# Substitutions in a minibinder against a winged helix-turn-helix regulator

The target was a winged helix-turn-helix transcriptional regulator from Pseudoclavibacter.

Target sequence: MVVTPTPDFAWPGAASAAPLDAASANALAHGLQVLADPTRLRILSLVAANPDRPTTVTELVAALGCAQSTASHHLRVLVDGGYLSYERSGTWGLYRLEAPRLLETSASIRPR

Starting binder: SREDEIAEFKEMLRKFFKPVLENDDTNAKQMQGIKKFQKKHGLSEEEVRKYVSEVIQEFKDKGYPVPEGVEEAVVKNILSQ

Co-folded model of the target and the binder:
Amino acid sequence: MVVTPTPDFAWPGAASAAPLDAASANALAHGLQVLADPTRLRILSLVAANPDRPTTVTELVAALGCAQSTASHHLRVLVDGGYLSYERSGTWGLYRLEAPRLLETSASIRPR
Amino acid sequence: SREDEIAEFKEMLRKFFKPVLENDDTNAKQMQGIKKFQKKHGLSEEEVRKYVSEVIQEFKDKGYPVPEGVEEAVVKNILSQ
Repeated sequence: MVVTPTPDFAWPGAASAAPLDAASANALAHGLQVLADPTRLRILSLVAANPDRPTTVTELVAALGCAQSTASHHLRVLVDGGYLSYERSGTWGLYRLEAPRLLETSASIRPR
Repeated sequence: SREDEIAEFKEMLRKFFKPVLENDDTNAKQMQGIKKFQKKHGLSEEEVRKYVSEVIQEFKDKGYPVPEGVEEAVVKNILSQ
């Protein structure tokens, strides 16, 4: 990927990173906003629980007990945010965790 | 009788699985009803797994594709708080 990773910043008390500029603050805020929903966090944890295989909407609906349209909406938000990948295999939409993206967001808010 | 309770549980499962496997919108009340029934009649985890598996097989026999993980997801949901 040729895209520059998330900007460096430090929490108060860290030695050396520059303060966030407006663009970096906006990007970080958007990435966090994608995660700021209980259903989306549950979806991520369910997908992560079975790392050896992809997850379908049907499995998520069964696990969550929500409407399929609700699950599909949240999946689209997570894919657009980079936290899940989508792949079609025959008739099945398959979702996998993008662990590096989640690690990137986590690292962006950890004290350095 | 226990036979009548099992038959009712399986019918509740059929009503839940049909829209799930047809990719229709589901009603969260259906799962809540199943959970209440499981608690009221003391269905064990082993019984829940058995009857969920049996109902899933009924849908497979009718030609419904059932994605991997659906059985375990439903069992865990029924037994959750």

All structures and binding outcomes here were computed, and none was measured in an experiment.

## D25T/E68Y

The binder's loop residue Asp25 hydrogen-bonded to the target's Ser69, while Glu68, in another loop, packed against the target's Arg53 and formed a salt bridge with it. With threonine and tyrosine in their places, predicted affinity was about the same, and the starting design remained the running best.

The binder shifted. Thr25 only grazed the target's Gln68, while Tyr68 lay against Arg53 with a backbone hydrogen bond. New packing of binder Val20 and Leu21 on the target's Trp92 may have offset the lost interactions.

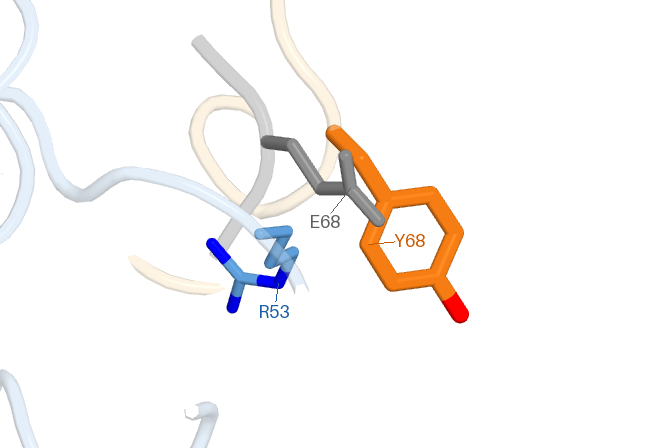
E68Y beside the target's Arg53, with the old side chain gray, the new one orange and target residues blue. Each close-up shows one of several predicted models, with close polar atoms joined by dashes; the description keeps to bonds found in a majority of the models.

## L21F/N77K

Leu21, in binder helix 1, brushed the target's Thr58, and Asn77, in helix 4, hydrogen-bonded to the backbone of the target's Ala62. The modelled interaction was essentially unchanged, and neither substitution was kept.

In a shifted pose, Phe21 packed on the target's Trp92 and made a backbone hydrogen bond to Thr91, while Lys77 rested on Ala62. The Glu68 salt bridge disappeared, so gains and losses probably balanced.

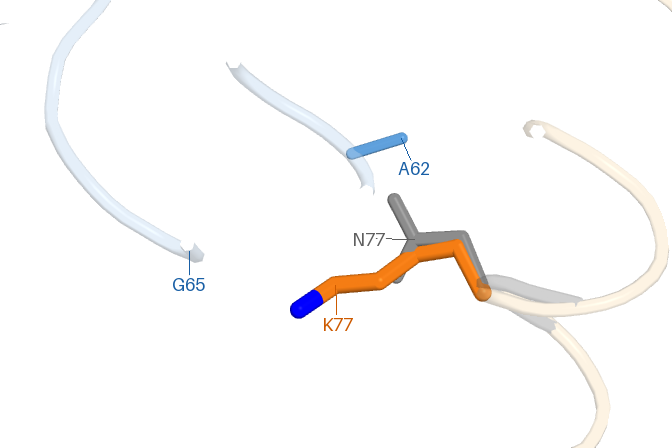
N77K near the target's Ala62 and Gly65, with the old binder laid onto the new pose.

## N23D/A28V

Binder Asn23, in helix 1, lightly touched the target's Thr58 and Gln68, and Ala28, in helix 2, skimmed the target's Gly65. The mutant was less likely to bind, by the model, and was dropped.

No reliable pose emerged. The added charge or the branched valine may have been unfavorable, but such faint original contacts explained little.

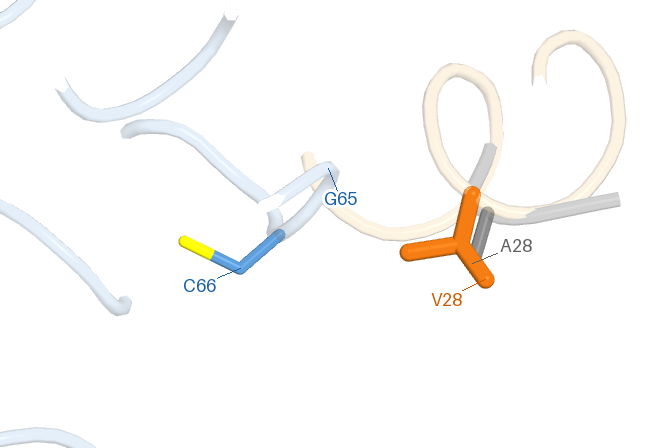
A28V near the target's Gly65 and Cys66, with the mutant laid onto the earlier pose.

## A28Y/N77D

This pair replaced the binder's Ala28, at the edge of the target's Gly65, and Asn77, bonded to the backbone of Ala62. The model judged binding less likely than for the starting design.

It could not place the mutant with confidence. Aspartate lacks asparagine's ability to donate a hydrogen bond and would be poorly suited to facing backbone carbonyls, though the bulky tyrosine could equally have been responsible.

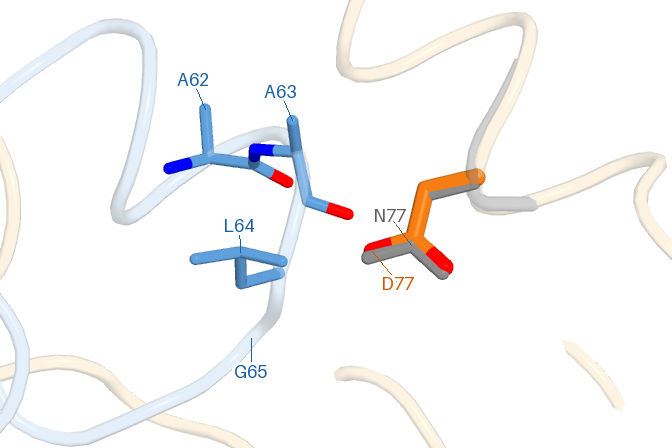
N77D near the target's Ala62, Ala63, Leu64 and Gly65, with the mutant laid onto the earlier pose.

## L21T/V70S

Binder Leu21 had only a glancing contact with the target's Thr58, whereas Val70, in helix 4, packed on Thr58 and Glu59. Making both polar lowered the modelled likelihood of binding, so the starting design stood.

The docking was uncertain. Both substitutions removed hydrophobic surface, which may have weakened packing against the target or within the binder.

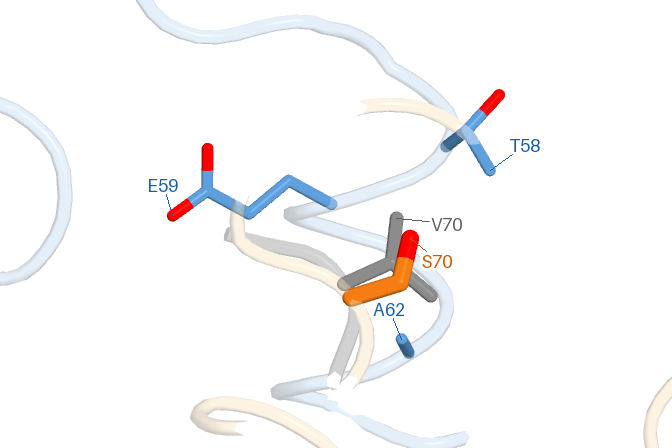
V70S near the target's Thr58, Glu59 and Ala62, with the mutant laid onto the earlier pose.

## L21I/E68N

Here binder Leu21, barely reaching the target's Thr58, became isoleucine, and Glu68, paired with the target's Arg53, became asparagine. By the model, this mutant was less likely to bind, and it was set aside.

No dependable pose was found. Losing the salt bridge was an incomplete explanation, since earlier mutants had tolerated that. Asparagine's short reach or isoleucine's branching near the helix backbone may have mattered.

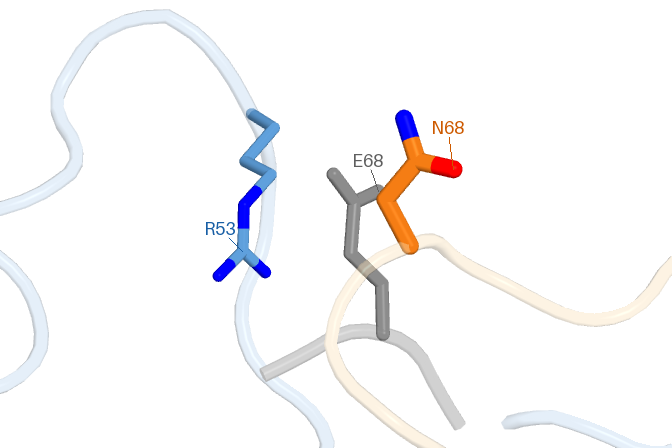
E68N beside the target's Arg53.

## P65E/N77S

The binder's loop residue Pro65 packed on the target's Trp92, and Asn77 hydrogen-bonded to the backbone of Ala62. The mutant was predicted to bind far more tightly and became the running best.

The binder settled into a new position, with Glu65 making a backbone hydrogen bond to Trp92 and Ser77 just touching Ala62. Binder Val20 gained packing on the target's Thr58 and Trp92, and Leu21 a backbone hydrogen bond to Thr91. Binder Pro67 and Val70 stopped packing on Thr58, and the Glu68 salt bridge was lost.

Similar rearrangements had earlier brought no benefit, so they hardly explained the gain alone. Removing proline frees a backbone NH and loosens a loop, and serine takes less room than asparagine. Either might have let the binder seat better.

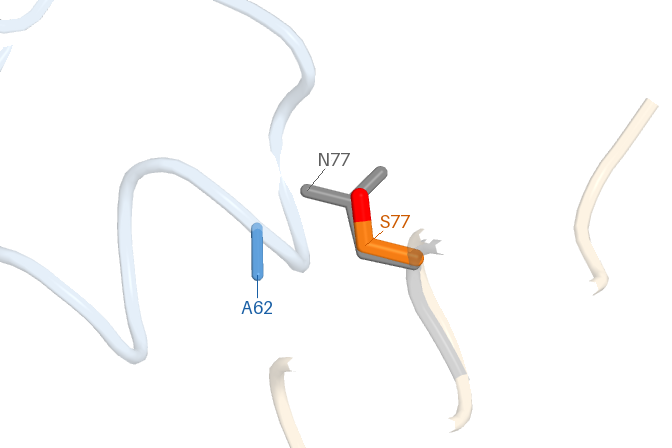
N77S beside the target's Ala62, with the old binder laid onto the new pose.

## E3Q/S77H

Glu3, in binder helix 1, had no steady contact with the target, and the new Ser77 grazed the target's Ala62. Binding became much less likely in the model, and P65E/N77S remained the running best.

The mutant had no convincing pose. A rigid histidine ring might have fitted poorly beside Ala62, although an indirect effect of Gln3 could not be excluded.

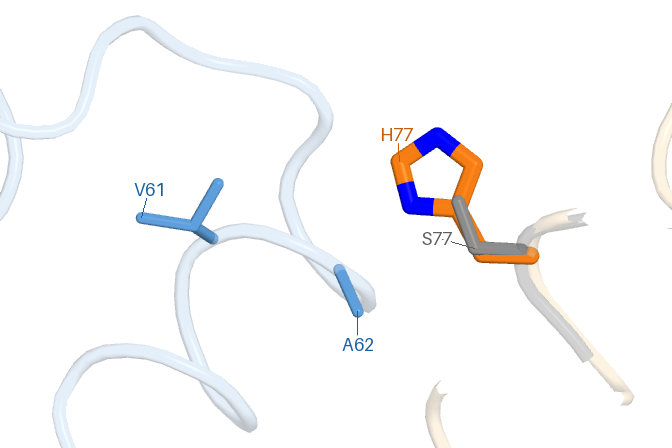
S77H near the target's Val61 and Ala62, with the mutant laid onto the earlier pose.

## E5D/M31L

Neither Glu5, in binder helix 1, nor Met31, in helix 2, touched the target consistently. With aspartate and leucine, the modelled interface improved, and both were carried forward alongside P65E/N77S as the running best.

Asp5 stayed out of contact, but Leu31 packed on the target's Ala62. Hydrogen bonds appeared from binder Thr26 to Thr58, from Asp24 to the Gly93 backbone, and from Ser77 to the Ala62 backbone. Binder Asp24 left the target's Val57, and Leu21 lost its bond to Thr91. Leucine covering the exposed alanine methyl group was a plausible cause, though it was never tested alone.

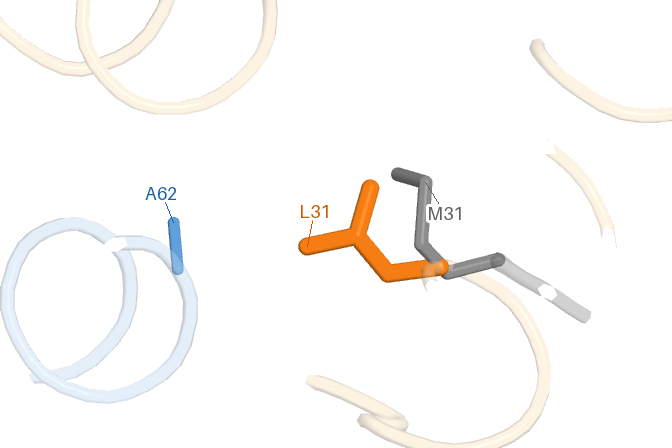
M31L beside the target's Ala62.

## L21W/T26S

Binder Leu21 now packed on the target's Trp92. The loop residue Thr26 packed on the target's Thr58 and Val61, hydrogen-bonded to Thr58, and made a backbone hydrogen bond to Gln68. The model rated this mutant far less likely to bind, and it was discarded.

Its placement was unresolved. Serine keeps threonine's hydroxyl but lacks its methyl group, which may have supplied important packing. Tryptophan might also have been too large beside Trp92.

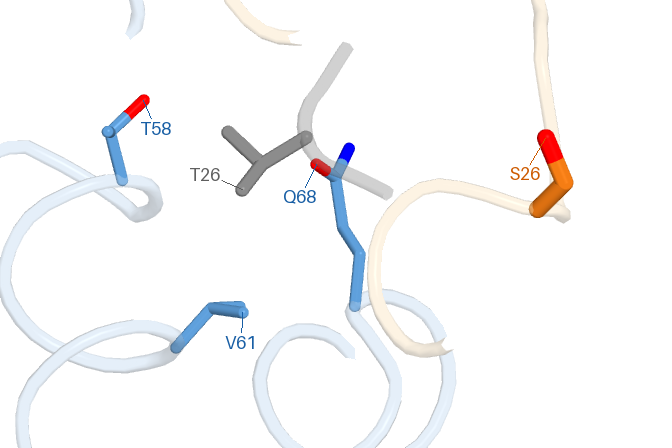
T26S near the target's Thr58, Val61 and Gln68, with the mutant laid onto the earlier pose.

## V20L/E68G

Val20, in binder helix 1, packed against the target's Thr58 and Trp92, while Glu68 lay on Arg53 and bonded to it through the backbone. The predicted chance of binding fell sharply, leaving the running best in place.

No trustworthy pose was obtained. Glycine would remove the side-chain packing and make the loop more flexible, while leucine's different shape might not have suited the space that valine filled.

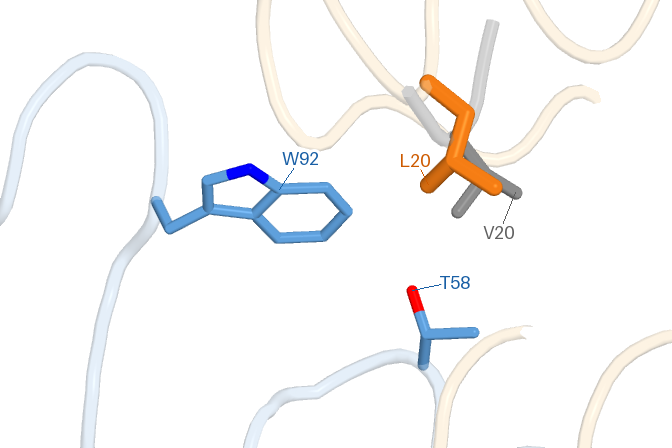
V20L beside the target's Thr58 and Trp92.

## D25W/E68Y

Binder Asp25 by now only brushed the target's Gln68, and Glu68 held its contacts with Arg53. With aromatic residues at both positions, the mutant was much less likely to bind, by the model, and was rejected.

The model settled on no clear pose. Tyr68 had been tolerated alongside Thr25, which cast suspicion on the large tryptophan, but that was in a different binder background.

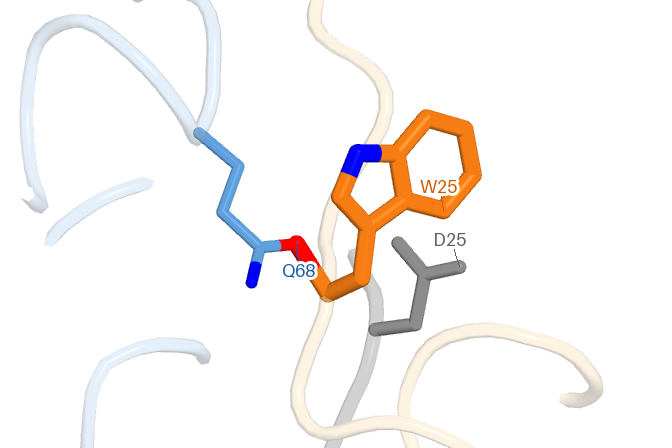
D25W beside the target's Gln68.

## V20I/T26V

These substitutions altered binder Val20, packed on the target's Thr58 and Trp92, and Thr26, which combined packing with hydrogen bonds to Thr58 and Gln68. Predicted affinity scarcely moved, and the running best was retained.

Ile20 kept valine's partners. Val26 lost the hydrogen bond to Thr58 but preserved the backbone bond to Gln68 and packed on the target's Val57, Thr58, Val61 and Gln68. Both replacements were beta-branched like the originals, suggesting that shape mattered more here than the threonine hydroxyl.

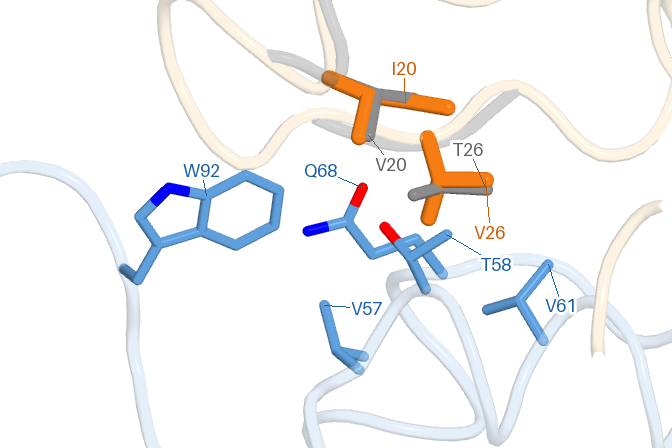
T26V and V20I among the target's Val57, Thr58, Val61, Gln68 and Trp92.

## A73Y/S77V

In binder helix 4, Ala73 packed on the target's Glu59, and Ser77 packed on Ala62 while hydrogen-bonding to its backbone. Modelled binding became far less likely, so neither substitution was kept.

The complex could not be modelled confidently. Tyrosine may have crowded a close contact between helices, and valine had no hydroxyl to sustain serine's hydrogen bond.

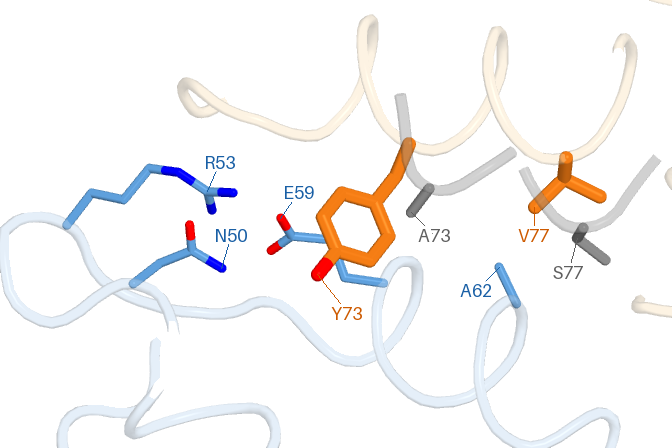
A73Y and S77V near the target's Asn50, Arg53, Glu59 and Ala62.

## A28L/V70M

Binder Ala28 skimmed the target's Val61, Cys66 and Ala67, while Val70 lightly touched Thr56, Thr58 and Glu59. With the longer side chains, the modelled interaction was about as strong as before, and the running best did not change.

Leu28 packed on the target's Val61, Gly65, Cys66 and Ala67, and Met70 reached Thr58 and Trp92. There was evidently room for both, but the extra contacts brought no clear benefit.

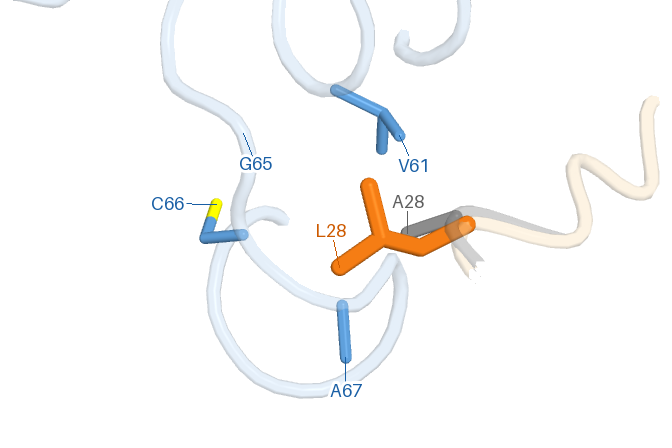
A28L beside the target's Val61, Gly65, Cys66 and Ala67.

## T26V/A28Q

Binder Thr26, anchored at the target's Thr58, Val61 and Gln68, was replaced together with Ala28, which grazed Val61, Cys66 and Ala67. The mutant was predicted to bind more weakly and was not adopted.

Val26 kept the packing and backbone bond but lost the hydrogen bond to Thr58, which binder Asp24 now engaged. Gln28 packed on the target's Gly65 and Cys66 and hydrogen-bonded to the Cys66 backbone. Since Val26 had been tolerated with Ile20, glutamine may have cost more in lost hydration and flexibility than its bond repaid. Alternatively, Ile20 had masked a cost of Val26.

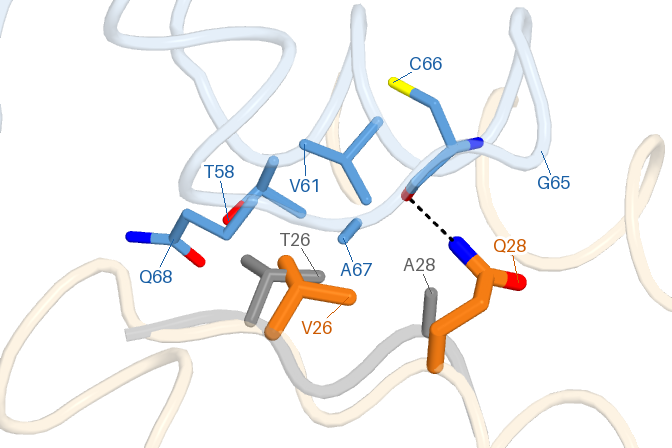
T26V and A28Q among the target's Thr58, Val61, Gly65, Cys66, Ala67 and Gln68.

## E68Q/V74T

Binder Glu68 packed on the target's Arg53 and made a backbone hydrogen bond to it, while Val74, in helix 4, barely reached Thr58 and Ala62. Predicted affinity was much lower, and the mutant was dropped.

Gln68 kept both interactions, Thr74 still grazed Ala62, and binder Val70 gained packing on Thr58, so the contacts did not explain the decline. Weaker electrostatic attraction to Arg53 or a less stable helix 4 were possibilities.

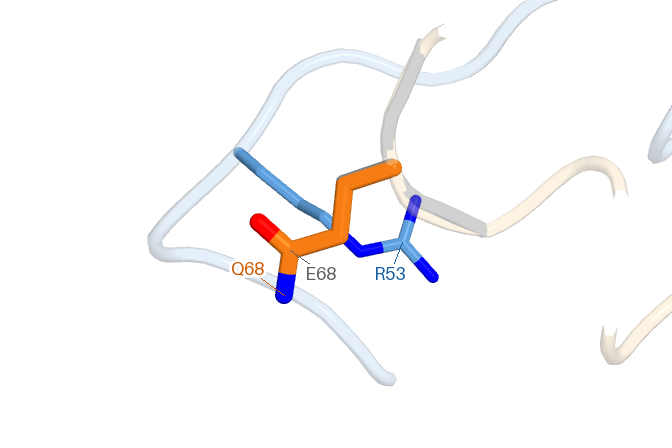
E68Q beside the target's Arg53.

## The resulting design

The best design overall was E5D/M31L/P65E/N77S, which had a confidently modelled interface and was predicted to bind far more tightly than the starting binder.

Final binder: SREDDIAEFKEMLRKFFKPVLENDDTNAKQLQGIKKFQKKHGLSEEEVRKYVSEVIQEFKDKGYEVPEGVEEAVVKSILSQ

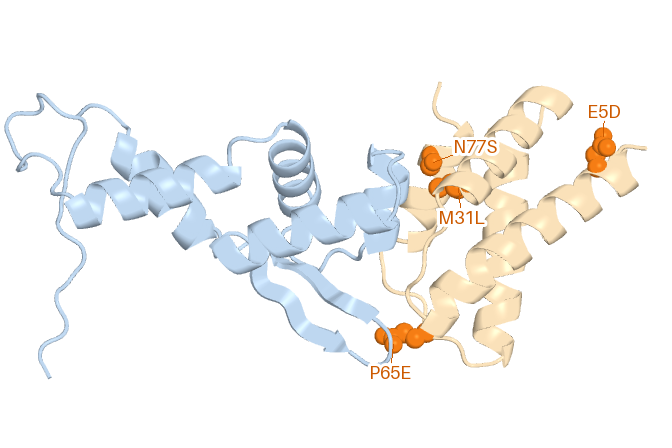
The whole final complex, with the target pale blue, the binder pale orange and side chains that differ from the start as orange spheres.

## What the target wants from a binder

The predictions favored hydrophobic cover for the target's Trp92 and Thr58: valine or isoleucine at binder position 20, leucine at 21 and proline at 67. They also favored a loop in which binder Asp24 packed on Trp92 and hydrogen-bonded to the target's Gly93 and Gln68, with a compact, branched residue at 26 against Thr58 and Val61. Threonine served there, and valine held level when paired with Ile20.

Along the target helix bearing Glu59 and Ala62, the predictions favored leucine at binder position 31, a small alanine at 73 and a hydrogen-bonding serine at 77. Glutamate was the safest choice at 68, beside the target's Arg53, even without a salt bridge. Glu65 came with the largest predicted gain, although it made no steady contact in the final complex.

The mutants the model disfavored suggested avoiding tryptophan at binder positions 21 and 25, leucine at 20, serine at 26, tyrosine at 73, and aspartate, histidine or valine at 77. They also argued against glycine or amide side chains at 68 and polar residues at 70 and 74. Because substitutions came in pairs, these cautions apply most firmly to the combinations tried. Extra contacts at positions 28 and 70 did not raise predicted affinity.